# Reading a nanobody interface, round by round

The target is a ribbon-helix-helix domain-containing protein from Puniceispirillum. The site is almost entirely helical and rich in arginine, with aromatic and leucine side chains among the charges.

Target sequence: MIQKRQKRNVRLAHLRTTIVLEPYIWECISDIMQRESIDLDWFCQEIDKRRQFSSLASSMRIVTLFYFRLLAHSYENSMKKQKAGTPILSAPTTARNPVDHLKSDNLRSAFNRFARNEKRV

Starting nanobody: EVQLLESGGGLVQPGGSLRLSCAASGRSLSTYSMAWFRQAPGKERELVSEIVNETYTYYADSVKGRFTISRDNSKNTLYLQMNSLKPEDTAVYYCNALRDTFDSLYDYWGQGTLVTVSS

Backbone model:
């Protein structure tokens, strides 16, 4: 494999720094940012606040993996619930859209999992 | 304000079972990520198991297949079922409730309950 890592400048709370990651990891991070409507500086700042032992680059890989692993489990659970019941395709309800809550829950859960992992060895 | 109280610890023989409980007061646990940690004498505290959200539960490799984490939101209580206990499981077990809103971090710990696995 000959893919060169790519660098991007980010702004943290007190400094600017350069992060070097594999192109596929940058693609995954871009996907998170689009799904969650966040920017790279915010994403890096929130990771930096929670890390203790991992480098920023390593921490970004870890949070990215947690995010997509949690997203996959969320979809698997939704498929199990759908198999257990009949889907309602066009029910006329005034119920709030649950998708807005799921969007925030996956990101928060990934950061929670990362923060707990950083409180240990 | 959340207060956590662990119970169910004690002395048990290898191969035995215990069920730990963590009762919460003050606020509902339904919006918190819940976890069990343990700390053996002379060692750092380690994550044992975690209910991250409704769809994801984590277990440390050393307990996978033997321990089961669960919660009952109607009783505001977290559980850890510990089966096939080994002397290496001897530790003080702590309940943890975490909610990170990105604006504020709510991180609550119980006082712990001692589990001793010895013949």
């Amino acid at each position: 494999m000959i893919q060169k890592r790519q660098k991007r400048n980010v702004r943290l709370a007190h400094l600017r720094t350069t992060i070097v990651l594999e192109p596929y990891i940058w693609e995954c991070i871009s996907d998170i940012m689009q799904r969650e409507s966040i920017d790279l500086d915010w994403f890096c700042q929130e990771i930096d606040k929670r890390r203790q032992f991992s480098s920023l680059a390593s921490s970004m890989r870890i949070v990215t993996l947690f995010y997509f692993r949690l997203l996959a489990h969320s979809y698997e659970n939704s498929m199990k619930k759908q198999k257990a019941g009949t889907p309602i395709l066009s029910a006329p309800t005034t119920a709030r859209n649950p998708v807005d809550h799921l969007k925030s829950d996956n990101l928060r859960s990934a950061f929670n999992r990362f923060a707990r992992n950083e409180k240990r060895v | 304000e959340v207060q956590l109280l662990e119970s169910g610890g004690g002395l048990v023989q290898p191969g035995g079972s215990l069920r730990l409980s963590c009762a919460a007061s003050g606020r509902s646990l339904s919006t918190y990520s819940m976890a069990w940690f343990r700390q053996a004498p002379g060692k750092e505290r380690e994550l044992v198991s975690e209910i991250v959200n409704e769809t994801y539960t984590y277990y440390a490799d050393s307990v996978k297949g033997r321990f089961t984490i669960s919660r009952d939101n109607s009783k505001n209580t977290l559980y850890l079922q510990m089966n096939s206990l080994k002397p290496e499981d001897t530790a003080v077990y702590y309940c943890n409730a975490l909610r990170d809103t990105f604006d504020s971090l709510y991180d609550y710990w119980g006082q712990g309950t001692l589990v001793t696995v010895s013949s």

Numbering runs sequentially along each chain, without an antibody scheme. Every structure and outcome here is computed, and none is measured. Each round makes substitutions in the parent sequence, the best binder design so far, and is judged against it.

## Round 1

Problem: Binder S33 in CDR1 and N96 in CDR3 hydrogen-bond to target R116, while CDR3's D100 forms a salt bridge with target R50. Suppose we introduce S33→G, N96→L and D100→S. What happens to binding?

Solution: Predicted binding decreases sharply, and no reliable pose emerges. Stripping polar partners from two arginines probably costs too much, though we cannot apportion the blame.

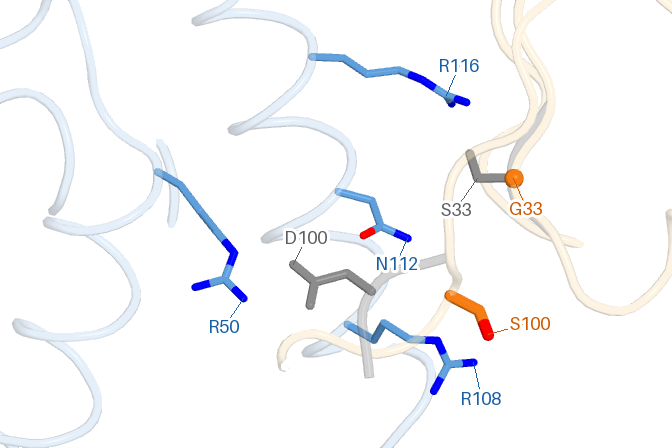
Binder D100→S and S33→G overlaid on the parent's pose near target R50 and R116, with old side chains gray, new ones orange and target residues blue. Each close-up shows one of several predicted models, with close polar atoms joined by dashes; a bond that most other predictions lack is treated as absent in the text.

## Round 2

Problem: Binder Y58 in CDR2 rests against target R113, and T101 in CDR3 has no lasting contact. Are Y58→M and T101→D a gain, a loss or a wash?

Solution: A predicted gain, and this becomes the parent sequence. M58 still meets R113, while D101 forms a salt bridge with target R108. Binder framework residues R45 and L47 pick up packing on target V121 and R116, although binder R99 now sits near the like-charged R108. The added acid plausibly suits this basic surface, but neither substitution is tested alone.

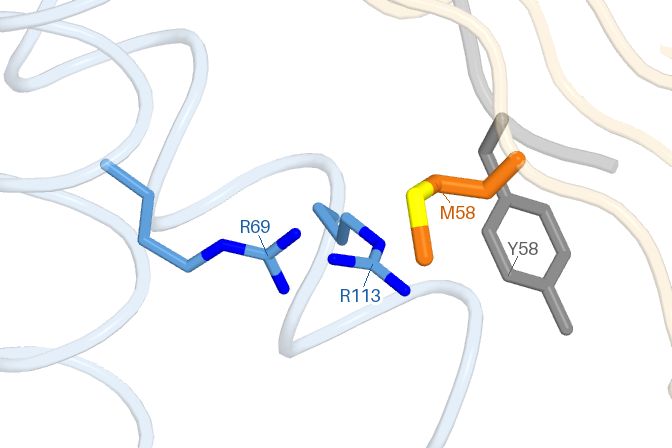
Binder Y58→M near target R69 and R113.

## Round 3

Problem: Binder S33 holds target R116 through hydrogen bonds, one involving backbone. Does S33→E make a better or a worse binder?

Solution: A worse binder, by prediction. E33 keeps the backbone bond, forms a salt bridge with target R108 and hydrogen-bonds to target S109 and N112. However, serine's other bond to R116 disappears, as does packing on R116 by binder L47 and E50. The longer side chain may unsettle the arrangement around that arginine, outweighing its new contacts.

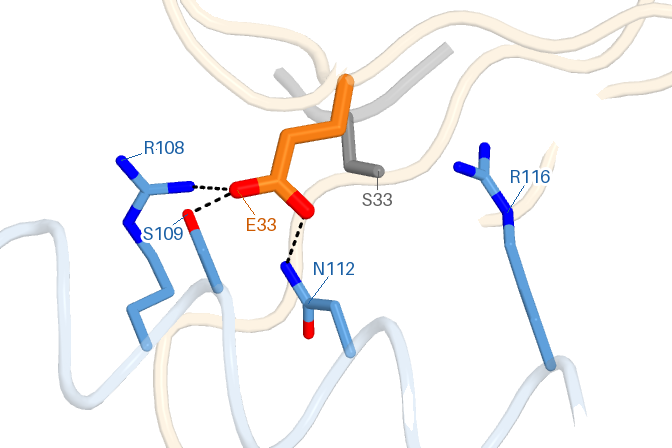
Binder S33→E among target R108, S109, N112 and R116.

## Round 4

Problem: Binder D100 pairs with target R50 and makes a backbone hydrogen bond to target N112. If we introduce D100→L, how does binding respond?

Solution: Predicted binding decreases steeply, leaving no trustworthy pose. Leucine cannot balance R50's charge, so this lone substitution suggests that the salt bridge is an anchor.

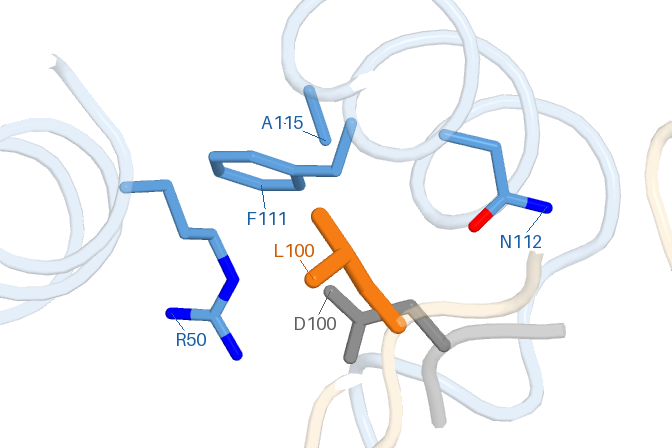
Binder D100→L near target R50, F111 and N112.

## Round 5

Problem: Binder Y56 in CDR2 lies against target L70 and H73, and R99 is near target R108. In CDR3, F102 nestles among target W42, E46, R50, K103, L107, R108 and F111. Gain, loss or wash for Y56→V, R99→K and F102→R?

Solution: A large predicted loss, with no dependable pose. Putting arginine into a partly hydrophobic pocket flanked by positive charges looks costly, but shrinking Y56 could matter too.

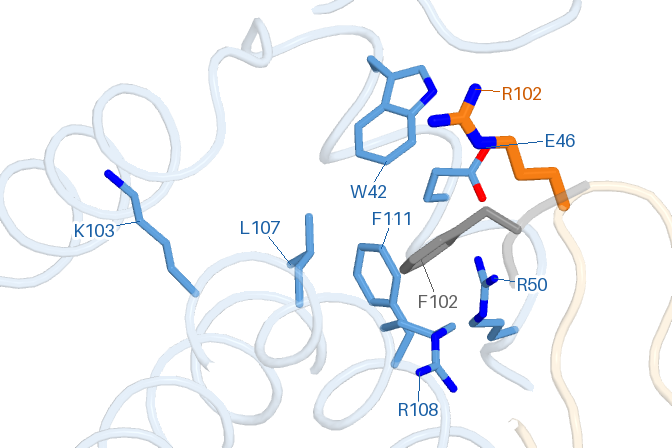
Binder F102→R among target W42, E46, R50, L107 and F111.

## Round 6

Problem: In CDR2, binder T55 hydrogen-bonds to target H73 and N77, while Y56 covers target L70 and H73. Is the binder better or worse with T55→N and Y56→E?

Solution: Much worse in the model, which cannot place it confidently. Asparagine can still hydrogen-bond, whereas glutamate trades an aromatic face for a charge beside leucine, making Y56→E the likelier cause.

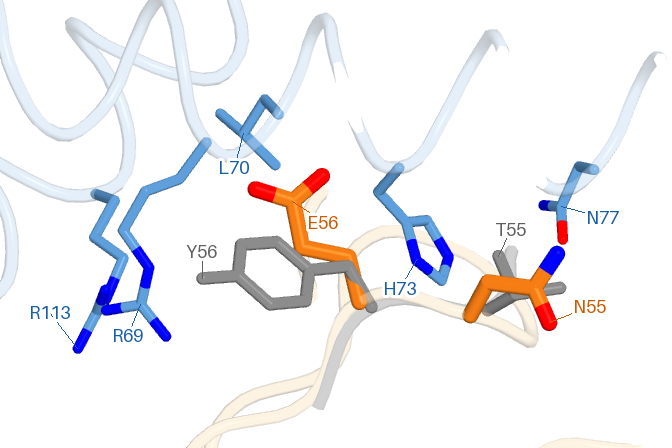
Binder Y56→E and T55→N overlaid on the parent's pose near target L70, H73 and N77.

## Round 7

Problem: Binder S33 hydrogen-bonds to target R116, and E50 in CDR2 forms salt bridges with target R113 and R116. What do S33→R and E50→P do to binding?

Solution: Predicted binding decreases heavily, and the pose becomes uncertain. The pair removes an acid and adds a positive charge beside target arginines. Proline may also distort the binder's strand.

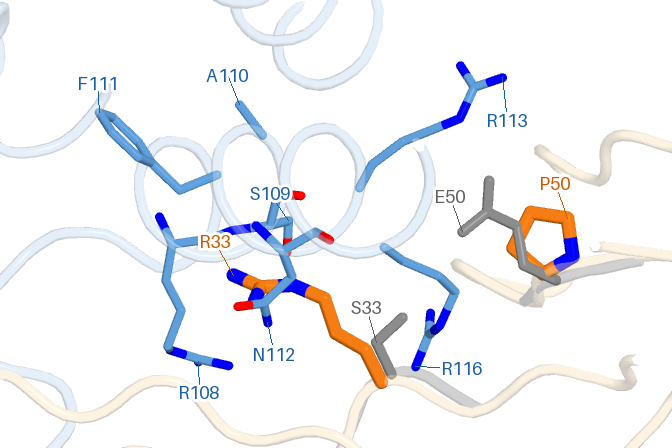
Binder E50→P and S33→R overlaid on the parent's pose near target R113 and R116.

## Round 8

Problem: Binder T55 bonds to target H73 and N77. In CDR3, L98 touches target N112 and R116, and R99 faces target R108. Do T55→N, L98→F and R99→Y add up to a gain, a loss or a wash?

Solution: A computed gain, and all three enter the parent sequence. N55 keeps the bond to N77 and fits against target H73, S74 and N77. F98 reaches target N112, A115 and K119, while Y99 lies against R108. Elsewhere, binder N53 gains a hydrogen bond to target S109, but E50 loses its R113 salt bridge, and A35 and L47 leave R116.

Replacing repulsion with aromatic packing plausibly helps, though the credit stays with the group. Tolerance of N55 here also strengthens the case against Y56→E in round 6.

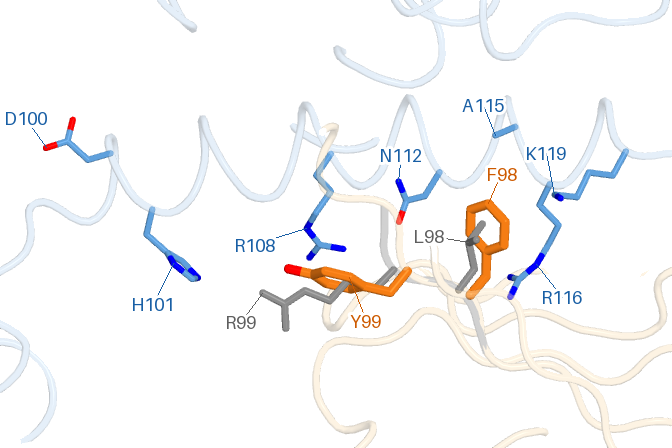
Binder L98→F and R99→Y near target R108, N112, A115 and K119.

## Round 9

Problem: Binder S33 bonds to target R116, Y99 leans on target R108, and D101 now only grazes R108. Would S33→N, Y99→K and D101→R give a better or a worse binder?

Solution: A far worse one, as modelled, with no convincing pose. Two new positive charges probably repel this basic surface, and asparagine may fit poorly where serine sits.

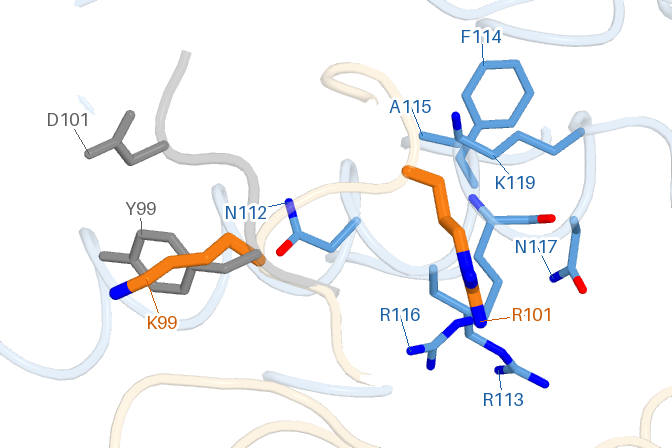
Binder D101→R and Y99→K overlaid on the parent's pose near target N112, R116 and K119.

## Round 10

Problem: Binder N55 hydrogen-bonds to target N77, M58 just brushes target R113, and D103 in CDR3 has no stable contact. With N55→D, M58→Y and D103→S, where does binding go?

Solution: Predicted binding decreases markedly, and no pose is credible. Tyrosine at 58 is compatible with the starting complex, so suspicion falls more on losing N55's hydrogen-bond donor or D103's charge.

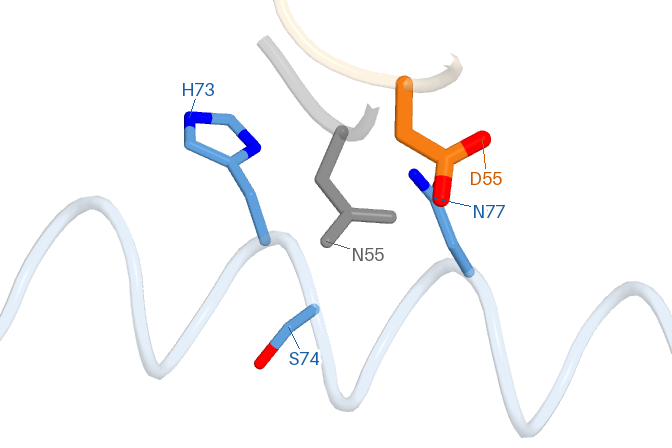
Binder N55→D overlaid on the parent's pose beside target H73, S74 and N77.

## Round 11

Problem: Binder N55 sits against target H73, S74 and N77, bonding to the last. Is N55→G alone a gain, a loss or a wash?

Solution: A large computed loss, without a secure pose. Glycine offers no side chain and loosens the loop. Threonine and asparagine both support a modelled complex, suggesting a need for a small, neutral hydrogen-bonding group.

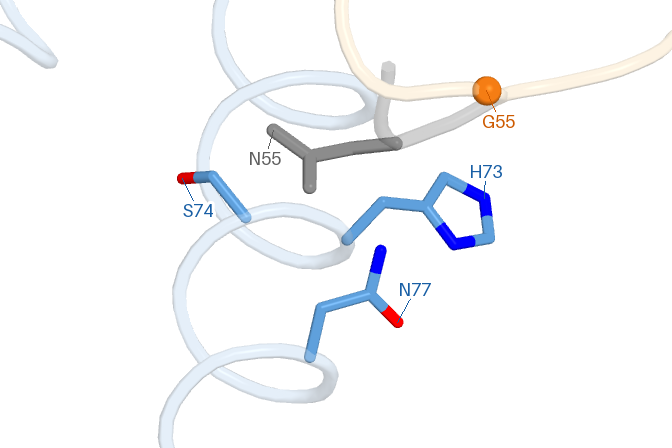
Binder N55→G overlaid on the parent's pose beside target H73, S74 and N77.

## Round 12

Problem: In CDR3, binder N96 bonds to target R116, Y99 rests on target R108, and L105 skims target K119. Better or worse with N96→D, Y99→D and L105→F?

Solution: Predicted to be far worse, with no reliable placement. Extra acids evidently do not guarantee a fit to a basic target. Losing the tyrosine ring may contribute, but the contacts leave the cause unresolved.

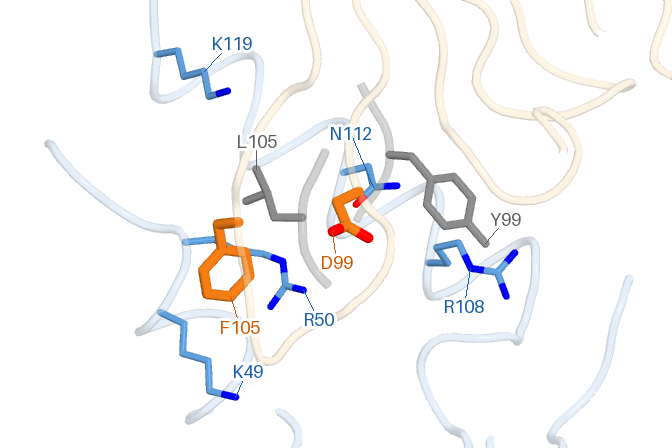
Binder L105→F and Y99→D near target R108, N112 and K119.

## Round 13

Problem: Binder E50 both lies against target R116 and forms a salt bridge with it. What happens to binding after E50→G?

Solution: Predicted binding decreases drastically, and the model settles on no firm pose. This single substitution removes both charge pairing and packing, which suggests that E50 is another anchor.

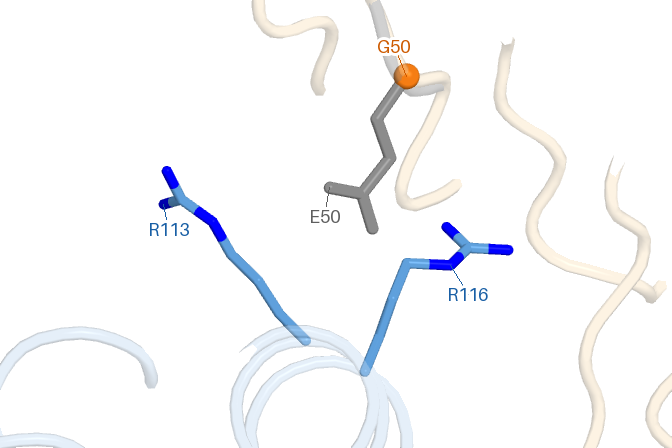
Binder E50→G overlaid on the parent's pose near target R113 and R116.

## Round 14

Problem: Binder N96 bonds to target R116, D100 pairs with target R50, and F102 fills the pocket around target W42, L107 and F111. Gain, loss or wash for N96→Y, D100→G and F102→I?

Solution: A severe predicted loss, with no believable pose. Given round 4, removing D100 may be enough, so we learn little about whether isoleucine can stand in for F102.

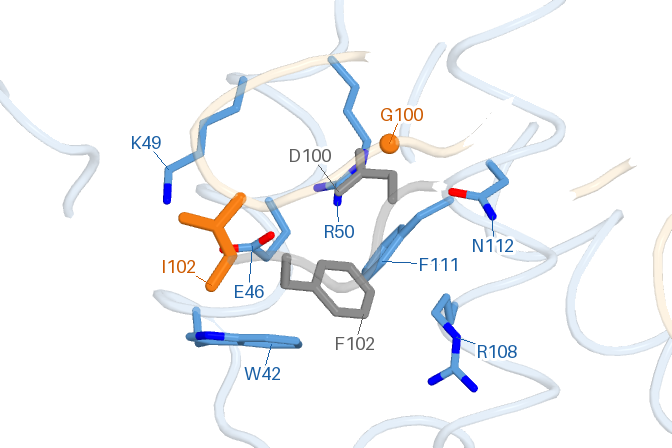
Binder F102→I and D100→G near target W42, R50 and F111.

## Round 15

Problem: Binder Y32 in CDR1 makes no persistent contact with the target. Does Y32→F yield a better or a worse binder?

Solution: A better binder in the prediction, and it becomes the parent sequence. F32 makes no persistent contact either, so the contacts do not explain the result. Removing the hydroxyl might influence how the loop presents its neighbour S33.

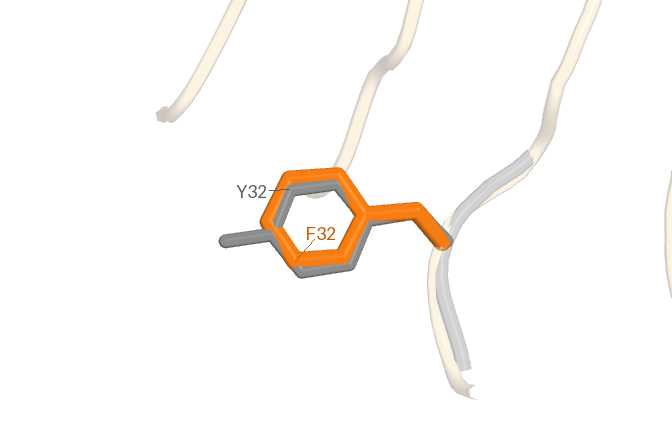
Binder Y32→F, with no target residue close enough to be drawn.

## Round 16

Problem: Binder S33 bonds to target R116, while Y56 hydrogen-bonds to target R69 and covers R69, L70 and H73. How does binding respond to S33→V and Y56→N?

Solution: Predicted binding decreases greatly, and the pose is unresolved. Valine lacks serine's hydroxyl, and asparagine lacks tyrosine's reach and flat surface. Either could be responsible.

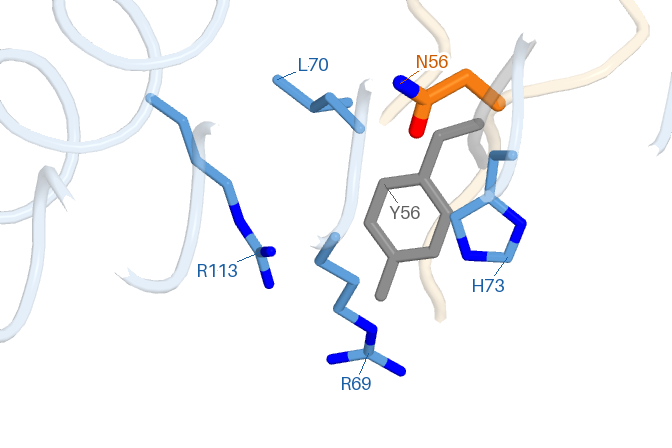
Binder Y56→N overlaid on the parent's pose near target R69, L70 and H73.

## Round 17

Problem: Binder E54 in CDR2 lightly touches target N77, and Y99 lies on target R108. Are E54→V and Y99→R a gain, a loss or a wash?

Solution: A large predicted loss, although a pose persists. V54 has no lasting contact, and R99 presses against the like-charged R108. Binder D101 regains its salt bridge with R108, while F102 loses contact with target R50. Repulsion is a plausible cause, but removing E54's charge may also count.

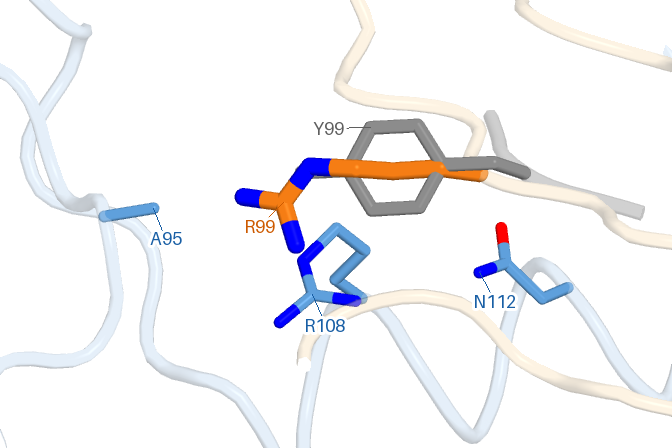
Binder Y99→R near target R108 and N112.

## Round 18

Problem: Binder Y99 again starts out against target R108. Does Y99→N alone make the binder better or worse?

Solution: Worse, according to the model. N99 hydrogen-bonds to R108, and binder F98 gains contact with target R116. Those additions apparently do not replace a broad aromatic face against arginine.

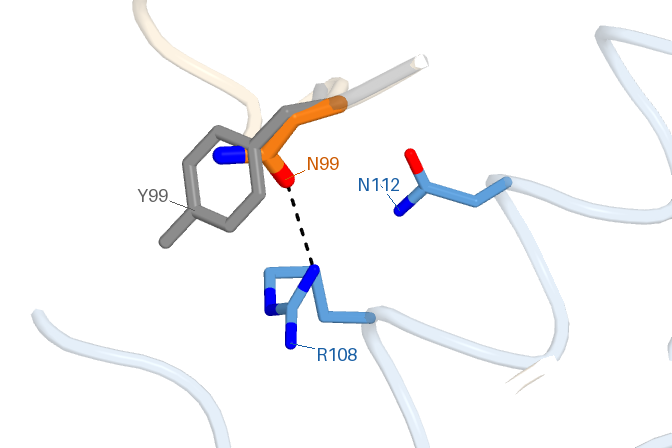
Binder Y99→N near target R108 and N112.

## What this target wants

The best design comes from round 15 and carries Y32→F, T55→N, Y58→M, L98→F, R99→Y and T101→D. It is predicted to be far better than the start, with moderate confidence in its interface.

Final sequence: EVQLLESGGGLVQPGGSLRLSCAASGRSLSTFSMAWFRQAPGKERELVSEIVNENYTMYADSVKGRFTISRDNSKNTLYLQMNSLKPEDTAVYYCNAFYDDFDSLYDYWGQGTLVTVSS

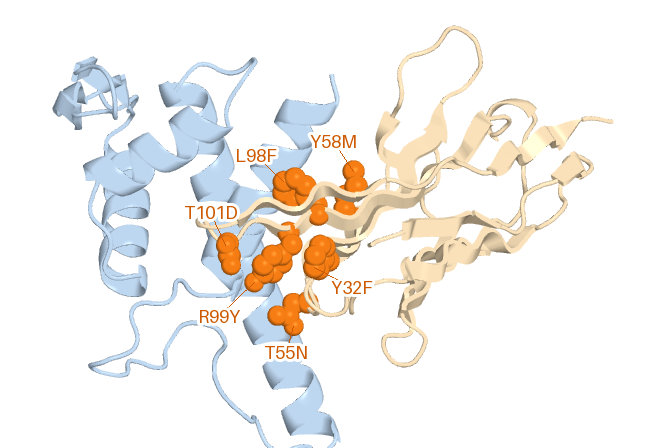
The final complex, with the target pale blue, the binder pale orange and side chains that differ from the start as orange spheres.

The predictions favor precisely placed partners for the target's arginines. Binder E50 supplies an acid for target R116, which also meets binder S33, N96 and F37, and binder D100 supplies one for target R50. Aromatic Y99 is favored against target R108, and a small, neutral, polar residue at binder 55 suits target N77. Phenylalanine is preferred to tyrosine at binder 32, for unclear reasons.

The modelled interface also rests on binder F102 in the target's W42, L107 and F111 pocket, Y56 across target R69, L70 and H73, and F98 against target N112 and A115, though none is tested alone.

The predictions argue against removing either anchoring acid, enlarging S33, putting glycine at 55 or adding positive charge near the target's arginines. They also caution against trading an established fit for an extra salt bridge or hydrogen bond.